Sequence variants of an antibody Fv against a helix-turn-helix protein

The target is a helix-turn-helix protein from Fournierella massiliensis, possibly a single domain of it. The site is a largely helical surface, bordered by loops, that presents tyrosine, glutamine and basic side chains. All structures and binding outcomes described here are computed, not measured.

Target sequence: MKQGRETTLEERIQIVKDCIASGKNYGEMALKYQVSYQQIRSWTLRFEQMGESGLEDRRGRRKKDQVPRTELEKAQIEIEKLKHQLYLAEMENGLLKKLDEIERREAWKK

Starting Fv: VH: QVQLVQSGAEVKKPGASVKVSCKASGYTFTRYDINWVRQAPGQGLEWMGLIIPYSGKANYAQKLQGRVTMTTDTSTSTAYMELRSLRSDDTAVYYCARQGEDDGLAYWGQGTLVTVSS VL: DIQMTQSPSSLSASVGDRVTITCKASQNIDDDLGWYQQKPGKAPKRLIYSANRLSSGVPSRFSGSGSGTEFTLTISNLQPEDFATYYCQQDDKPPFTFGQGTKLEIK

Folding the sequences together gives this model.
């Protein structure tokens, strides 16, 4: 079903968030959501770089190269970027904590 | 300025193991996976597998499953590929490669010749 | 596993010629195909990604086309530096298999 399967922006956001939480297991996620490996990989990379705007349909393209009208608008854009970066860092930290727990449990069984 | 610098050539006997390193620089190491590709003398390219530094998970080509282990050390931004129970037909140049921000293998290491001979 | 079959296995051509190399996938891979150039003793170099997108720094005489199961690399106005071996690779699903290669030799 990978060709011709339509996804919504909301669905793509959810898929990418699940993928990041899985440790970027693109193969598993592609099977789970019936999309291609490269689709999920591409969505995940764009999401990490651009946030949700990286997942938008090109036909409904955002006007992201518009100049902000005020310094407040510039600050709000920067805040959104930082919130996105924080979200990704928190996801990575959570994954690393889970991996550390697994390693400690394996050492415990010794 | 993405660079992948591999360890030097190795000569091994059948039955031994080899571990090739690939030191990455110029980018956030955990953001992109590392692929391993080999090429026997006079032959084509063979995809061996990939390692995802973000989680430590790897995907291996089925024919190498059980003999290959791919790992990373994120503190040194280095990927490793270990091939065990070496045979003479494992003689090849081994490459590490990173996918670009776009698709495909945009960045390649210089290659590591591994020779397996009695 | 997805099998990638290139044709021809080798060809001879002259500077200035136009050549075409074909790659067939054993199943649909959408546009998840790359083309690579390799010269002796060197690592492969990506030419084309996503079937028809030219990599940065690659001359426009290289072009890719196709989707699904059949793909074509075209090299127009061949130059001396284009004599090399060319590989396709599918990156639709692991294992990300390569074609067997096409050696392009000077006539």
């Amino acid at each position: 079903m990978k060709q011709g399967r339509e996804t919504t922006l909301e669905e793509r956001i959810q898929i990418v968030k699940d993928c990041i939480a899985s440790g970027k297991n693109y193969g598993e996620m592609a099977l789970k959501y019936q999309v291609s490996y490269q689709q999920i990989r591409s969505w995940t990379l764009r999401f990490e770089q651009m946030g949700e705007s990286g997942l938008e349909d090109r036909r409904g393209r955002r006007k992201k190269d518009q100049v902000p009208r005020t310094e407040l608008e510039k600050a709000q854009i920067e805040i959104e970027k930082l919130k996105h970066q924080l979200y990704l860092a928190e996801m990575e930290n959570g994954l690393l904590k889970k991996l550390d727990e697994i390693e400690r449990r394996e050492a415990w069984k010794k | 300025q993405v660079q992948l610098v591999q360890s030097g050539a190795e000569v091994k006997k059948p039955g031994a193991s080899v571990k090739v390193s690939c030191k990455a620089s110029g980018y956030t190491f955990t953001r992109y996976d590392i692929n391993w590709v080999r090429q026997a003398p006079g032959q084509g390219l063979e995809w061996m597998g990939l390692i995802i530094p973000y989680s430590g998970k790897a995907n291996y080509a089925q024919k190498l499953q059980g003999r290959v282990t791919m790992t990373t050390d994120t503190s040194t931004s280095t990927a490793y590929m270990e091939l065990r129970s070496l045979r003479s037909d494992d003689t090849a140049v081994y490459y590490c490669a990173r996918q670009g921000e776009d698709d495909g293998l945009a960045y390649w290491g210089q290659g590591t010749l591994v020779t397996v001979s009695s | 596993d997805i099998q990638m079959t290139q044709s021809p296995s080798s060809l001879s051509a002259s500077v200035g010629d136009r050549v075409t190399i074909t790659c067939k996938a054993s199943q649909n891979i959408d546009d998840d195909l790359g083309w690579y150039q390799q010269k002796p003793g060197k690592a492969p170099k990506r030419l084309i990604y996503s079937a028809n997108r030219l990599s940065s720094g690659v001359p426009s005489r290289f072009s890719g086309s196709g989707s699904g199961t059949e793909f074509t690399l075209t090299i127009s106005n061949l130059q001396p530096e284009d004599f090399a071996t060319y590989y396709c690779q599918q990156d639709d699903k692991p294992p990300f298999t390569f074609g067997q290669g096409t050696k392009l030799e000077i006539k």

Numbering is sequential along each chain, not by an antibody scheme. In the starting model, heavy-chain CDR-H2 lies against target Gly23 to Asn25, CDR-H3 meets target Arg41, and light-chain CDR-L3 contacts target Tyr37 and Gln38. Each variant is made from, and compared with, the current lead, initially the starting Fv.

Heavy-chain Thr30Arg, Ser55Asp and Lys57Leu, placed together in the current lead, shift predicted binding unfavorably. In the lead, Thr30 of CDR-H1 grazes target Lys24 and Glu92, while in CDR-H2 Ser55 hydrogen-bonds to the target Gly23 backbone and Lys57 rests against target Asn25. The variant cannot be positioned reliably, so its contacts are unknown and no one mutation can be blamed.

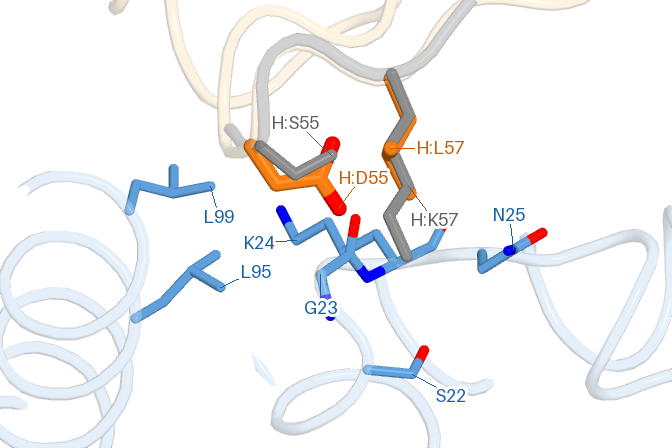
Heavy-chain Ser55Asp and Lys57Leu, overlaid on the earlier pose near target Gly23, Lys24 and Asn25, with old side chains gray, new ones orange and target residues blue. These views use one predicted model apiece and draw its polar contacts as dashes; only those that persist from model to model count as bonds in the text.

Heavy-chain Ile52Leu renders the Fv neither more nor less sticky in the prediction. Ile52, in CDR-H2, lies against target Lys24. Leucine preserves size and hydrophobicity, which may explain the tolerance, although the variant's placement is too uncertain to assign contacts. The lead is unchanged.

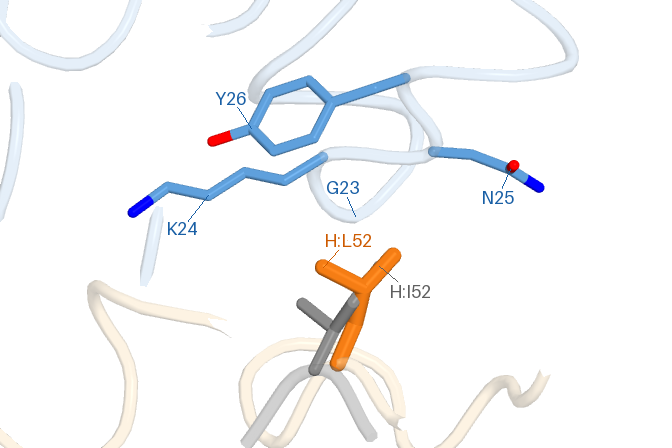
Heavy-chain Ile52Leu near target Gly23, Lys24, Asn25 and Tyr26.

Introducing heavy-chain Asp33Glu is predicted to raise binding. Asp33, in CDR-H1, only brushes target Tyr37 and Arg41, whereas glutamate hydrogen-bonds to the tyrosine and forms a salt bridge with the arginine. The extra methylene probably brings the same charge within reach of both. Heavy-chain Asp103 gives up its own bridge to Arg41, while heavy-chain Arg31 pairs with target Glu48 and heavy-chain Gln99 hydrogen-bonds to target Gln38. This variant becomes the current lead.

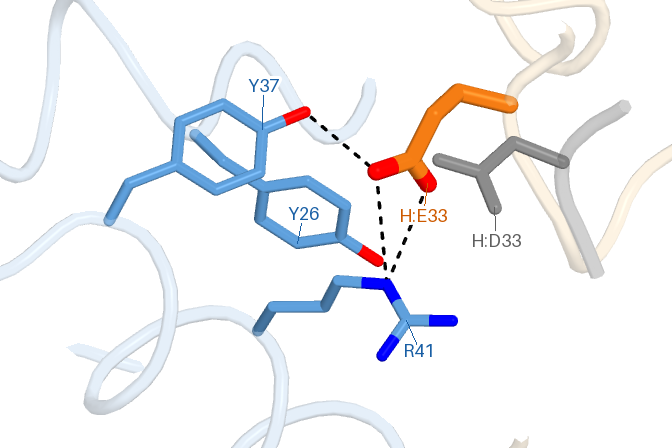
Heavy-chain Asp33Glu with target Tyr26, Tyr37 and Arg41.

Against the target, the light-chain Asp92Ser variant is predicted to perform better than the current lead. Both residues at this CDR-L3 position make a backbone-to-backbone hydrogen bond with target Tyr37, and heavy-chain Tyr54 loses contact with target Leu95, so the contacts do not explain the gain. Removing an unpaired charge from an acidic loop may help. Ser92 is carried forward.

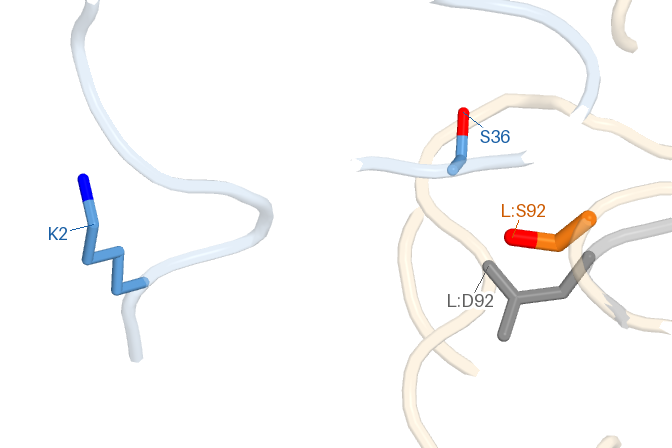
Light-chain Asp92Ser near target Lys2 and Ser36.

If heavy-chain Gln99Asp is made, predicted binding goes down. Gln99, in CDR-H3, lies against target Arg41, and aspartate adds a salt bridge to that contact. However, the pose shifts and heavy-chain Glu33 loses its bridge to the same arginine. The new carboxylate appears to compete with an existing partner instead of supplementing it, and Gln99 stays.

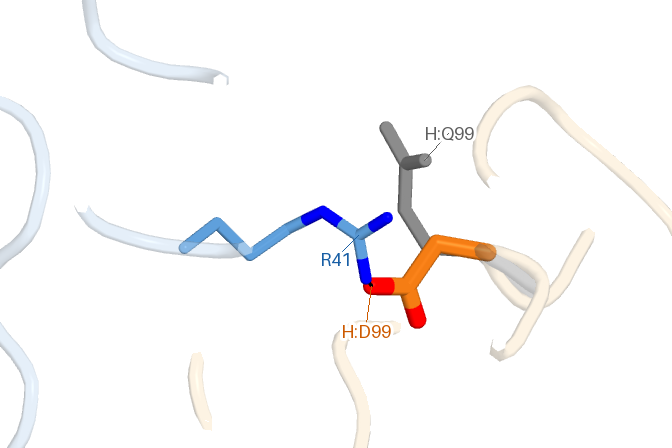
Heavy-chain Gln99Asp at target Arg41, with the previous binder overlaid on the new pose.

Heavy-chain Ile52Thr, Gln99Asn and Asp103Gly together register a large rise in predicted affinity. Thr52 only skims target Gly23, Lys24 and Tyr37, where isoleucine rested on Lys24. Asn99 keeps the contact with target Arg41, and Gly103 largely gives up the aspartate's contact with target Gln38. The pose shifts and CDR-H3 engages anew: the Glu101 backbone hydrogen-bonds to target Ser42, and Asp102 bonds to target Gln38 through its backbone and also to Ser42. Heavy-chain Leu50, Lys57 and Gly100 lose their respective contacts with target Tyr37, Asn25 and Arg41. Smaller side chains may let the loop settle against the helix, but individual contributions are unresolved. All three mutations enter the lead.

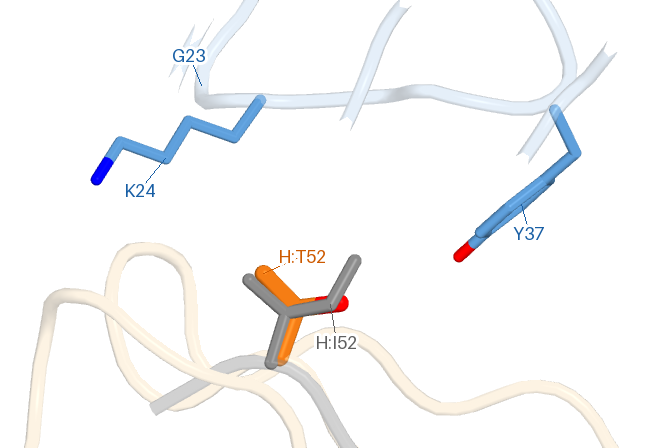
Heavy-chain Ile52Thr near target Gly23, Lys24 and Tyr37, with the previous binder overlaid on the new pose.

Heavy-chain Ser55Thr and Gly103Leu with light-chain Asp30Ser shift predicted binding sharply for the worse. In the lead, Ser55 bonds to the target Gly23 backbone, Gly103 lies just within reach of target Gln38 and Arg41, and Asp30 of CDR-L1 touches target Gln3 and bonds to the Gly4 backbone. No dependable pose emerges. Added bulk at either heavy-chain position or loss of the light-chain carboxylate could be responsible.

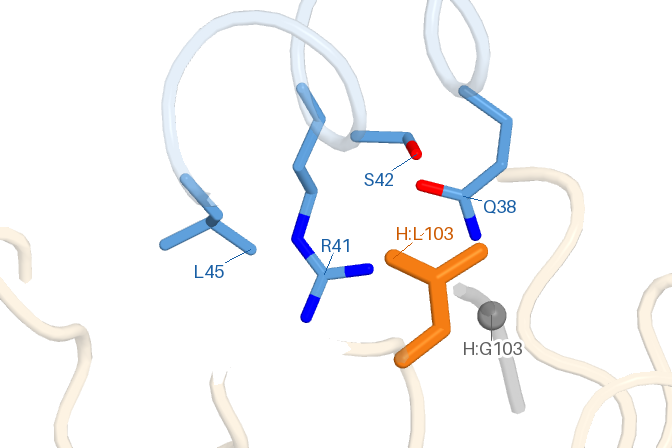
Heavy-chain Gly103Leu near target Gln38, Arg41, Ser42 and Leu45.

Heavy-chain Ser55Asp with light-chain Ser50Arg and Asp91Tyr renders the Fv far less sticky in the prediction, again without a reliable pose. Ser50, in CDR-L2, has no stable target contact in the lead. Asp91, in CDR-L3, lies against target Gln38, bonds to it backbone to backbone, and pairs with target Arg41. Tyrosine cannot form that salt bridge, and aspartate lacks the Ser55 hydroxyl that could donate to target Gly23, but neither effect is isolated.

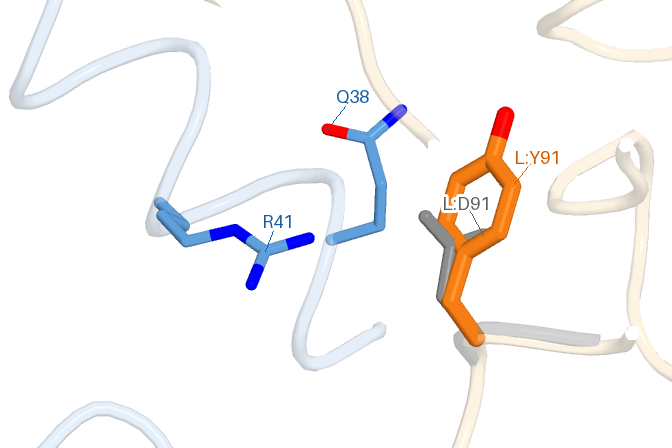
Light-chain Asp91Tyr, overlaid on the earlier pose near target Gln38 and Arg41.

Introducing heavy-chain Tyr54Trp is expected to leave binding about the same. Tyr54, in CDR-H2, rests against target Gly23 and Lys24. Tryptophan hydrogen-bonds to the backbone of both and lies against target Lys24 and Tyr26. The loop seems to accommodate either aromatic ring, but the new contacts bring no clear advantage, and tyrosine is retained.

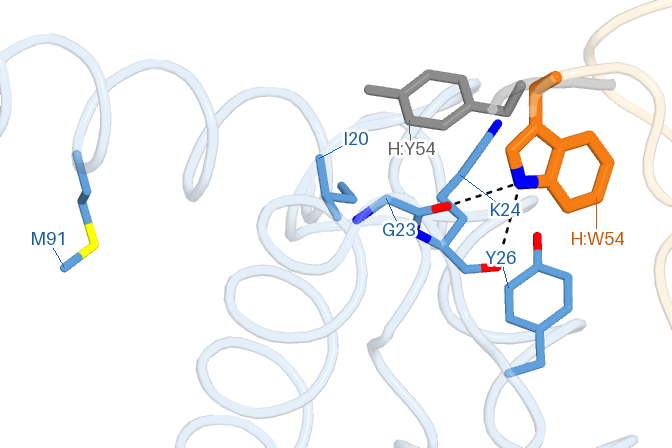
Heavy-chain Tyr54Trp with target Gly23, Lys24 and Tyr26.

The variant combining heavy-chain Thr30Ser, Arg31Leu and Asp102Glu is predicted to perform far worse than the current lead. The pose shifts: position 30 moves from grazing target Lys24 to hydrogen-bonding with target Gln49, and position 31 leaves target Glu48 for Arg46, Gln49, Met50 and Glu73. Glu102 pairs with target Arg59, replacing the aspartate's bonds to target Gln38 and Ser42 and its salt bridge with Arg46. The backbone bonds from heavy-chain Glu101 to Ser42 and light-chain Asp91 to Gln38 also disappear. The new contacts apparently cannot replace this central network, whichever mutation disturbs it.

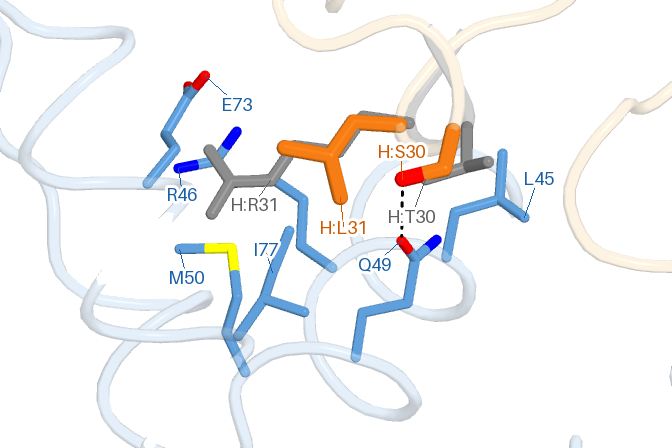
Heavy-chain Thr30Ser and Arg31Leu near target Arg46, Gln49, Met50 and Glu73, with the previous binder overlaid on the new pose.

If heavy-chain Gly103His is made, predicted binding falls steeply. Histidine makes fuller contact with target Gln38 than glycine does, but the backbone bonds from heavy-chain Glu101 to target Ser42 and Asp102 to Gln38 are lost. In CDR-H1, Arg31 gains target Leu45 and a bridge to Glu48, while Glu33 trades packing against target Tyr37 for Arg41. The bulky ring probably unseats CDR-H3.

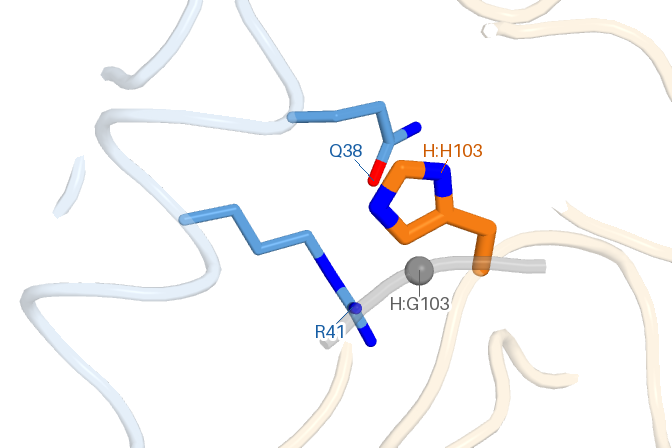
Heavy-chain Gly103His with target Gln38 and Arg41.

Light-chain Asp91Glu registers essentially no change in predicted affinity. Glutamate keeps the backbone bond to target Gln38 and the salt bridge with target Arg41, though it no longer packs against Gln38, and heavy-chain Tyr54 picks up target Glu92. Either acid appears able to reach the arginine, and the lead keeps aspartate.

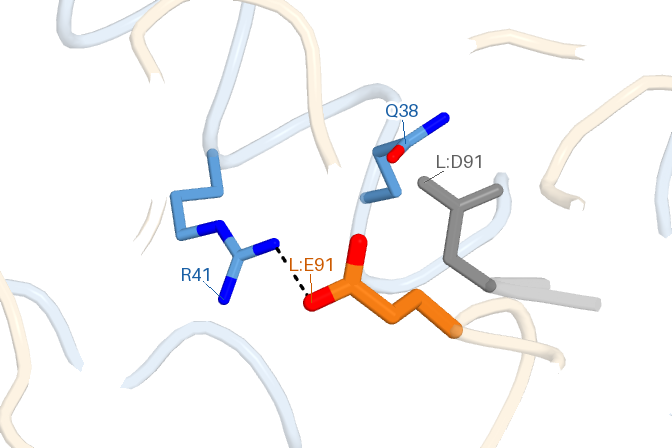
Light-chain Asp91Glu with target Gln38 and Arg41.

Heavy-chain Gly103Ala, placed in the current lead, shifts predicted binding unfavorably. Like glycine, alanine only brushes target Gln38, and heavy-chain Tyr54 gains target Glu92. However, heavy-chain Glu101 and Asp102 both lose target Ser42, and Asp102 loses its bridge to target Arg46. Taken with the histidine result, this suggests that the loop needs the small size or backbone freedom of glycine, which is retained.

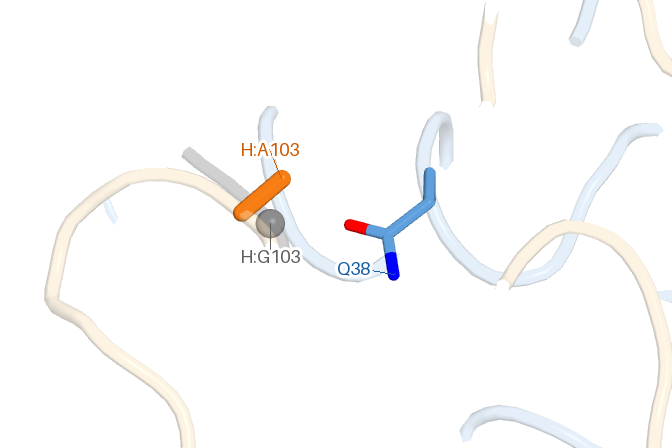
Heavy-chain Gly103Ala near target Gln38, with the previous binder overlaid on the new pose.

Light-chain Phe96Asn renders the Fv much less sticky in the prediction. Phe96, in CDR-L3, lies against target Tyr37, which the smaller, polar asparagine scarcely reaches. Loss of this aromatic packing probably outweighs the new contacts of heavy-chain Thr52 with target Lys24 and heavy-chain Lys57 with the target Ser22 backbone.

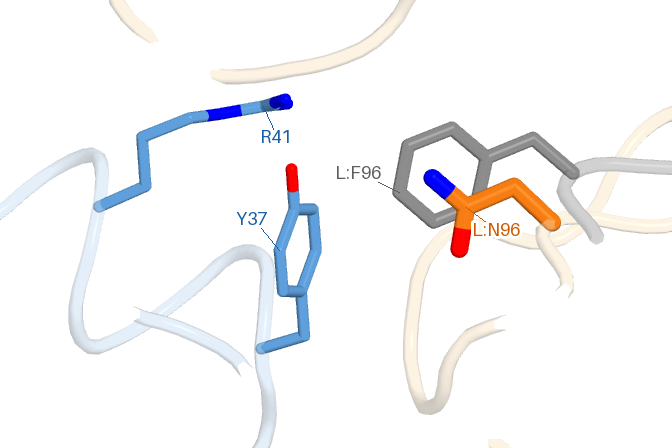
Light-chain Phe96Asn with target Tyr37 and Arg41.

Introducing heavy-chain Asn99Ser is predicted to lower binding. Serine keeps the contact with target Arg41 and adds a hydrogen bond to it, while heavy-chain Arg31 bonds to the target Leu45 backbone and pairs with Glu48. Yet heavy-chain Glu101 loses its backbone bond to target Ser42. As with aspartate here, an added bond to Arg41 seems to come at the expense of another interaction, and Asn99 stays.

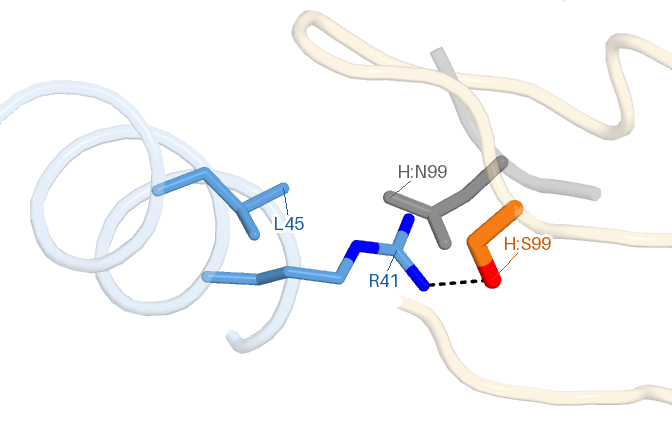
Heavy-chain Asn99Ser with target Arg41 and Leu45.

The best design overall carries heavy-chain Asp33Glu, Ile52Thr, Gln99Asn and Asp103Gly with light-chain Asp92Ser. Its interface is modelled with confidence, and it is predicted to bind far better than the starting Fv.

Final Fv: VH: QVQLVQSGAEVKKPGASVKVSCKASGYTFTRYEINWVRQAPGQGLEWMGLITPYSGKANYAQKLQGRVTMTTDTSTSTAYMELRSLRSDDTAVYYCARNGEDGGLAYWGQGTLVTVSS VL: DIQMTQSPSSLSASVGDRVTITCKASQNIDDDLGWYQQKPGKAPKRLIYSANRLSSGVPSRFSGSGSGTEFTLTISNLQPEDFATYYCQQDSKPPFTFGQGTKLEIK

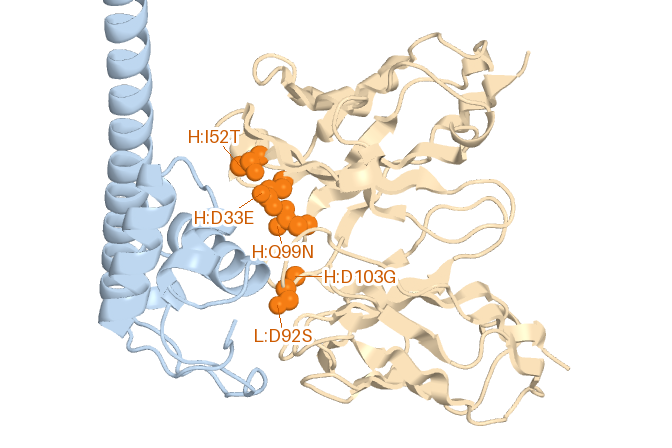
The final complex, with the target pale blue, the binder pale orange and side chains that differ from the start as orange spheres.

The predictions favor a binder centered on target Tyr37, Gln38, Arg41 and Ser42. Heavy-chain position 33 is best served by glutamate, long enough to reach both Tyr37 and Arg41. Light-chain position 91 accepts either acid opposite Arg41, and light-chain position 96 favors an aromatic ring against Tyr37. In CDR-H3, a neutral amide at 99 and glycine at 103 appear to support the bonds that Glu101 and Asp102 make along target Gln38, Ser42 and Arg46. Toward the edges, serine is preferred to aspartate at light-chain 92, and tyrosine or tryptophan suits heavy-chain 54. Heavy-chain Ser55 and light-chain Asp30 bond to target loop backbones, but neither is tested alone.

The predictions disfavor aspartate or serine at heavy-chain 99, alanine or histidine in place of heavy-chain Gly103, and a small polar residue at light-chain 96. More generally, they argue against gaining new contacts at the cost of the central network.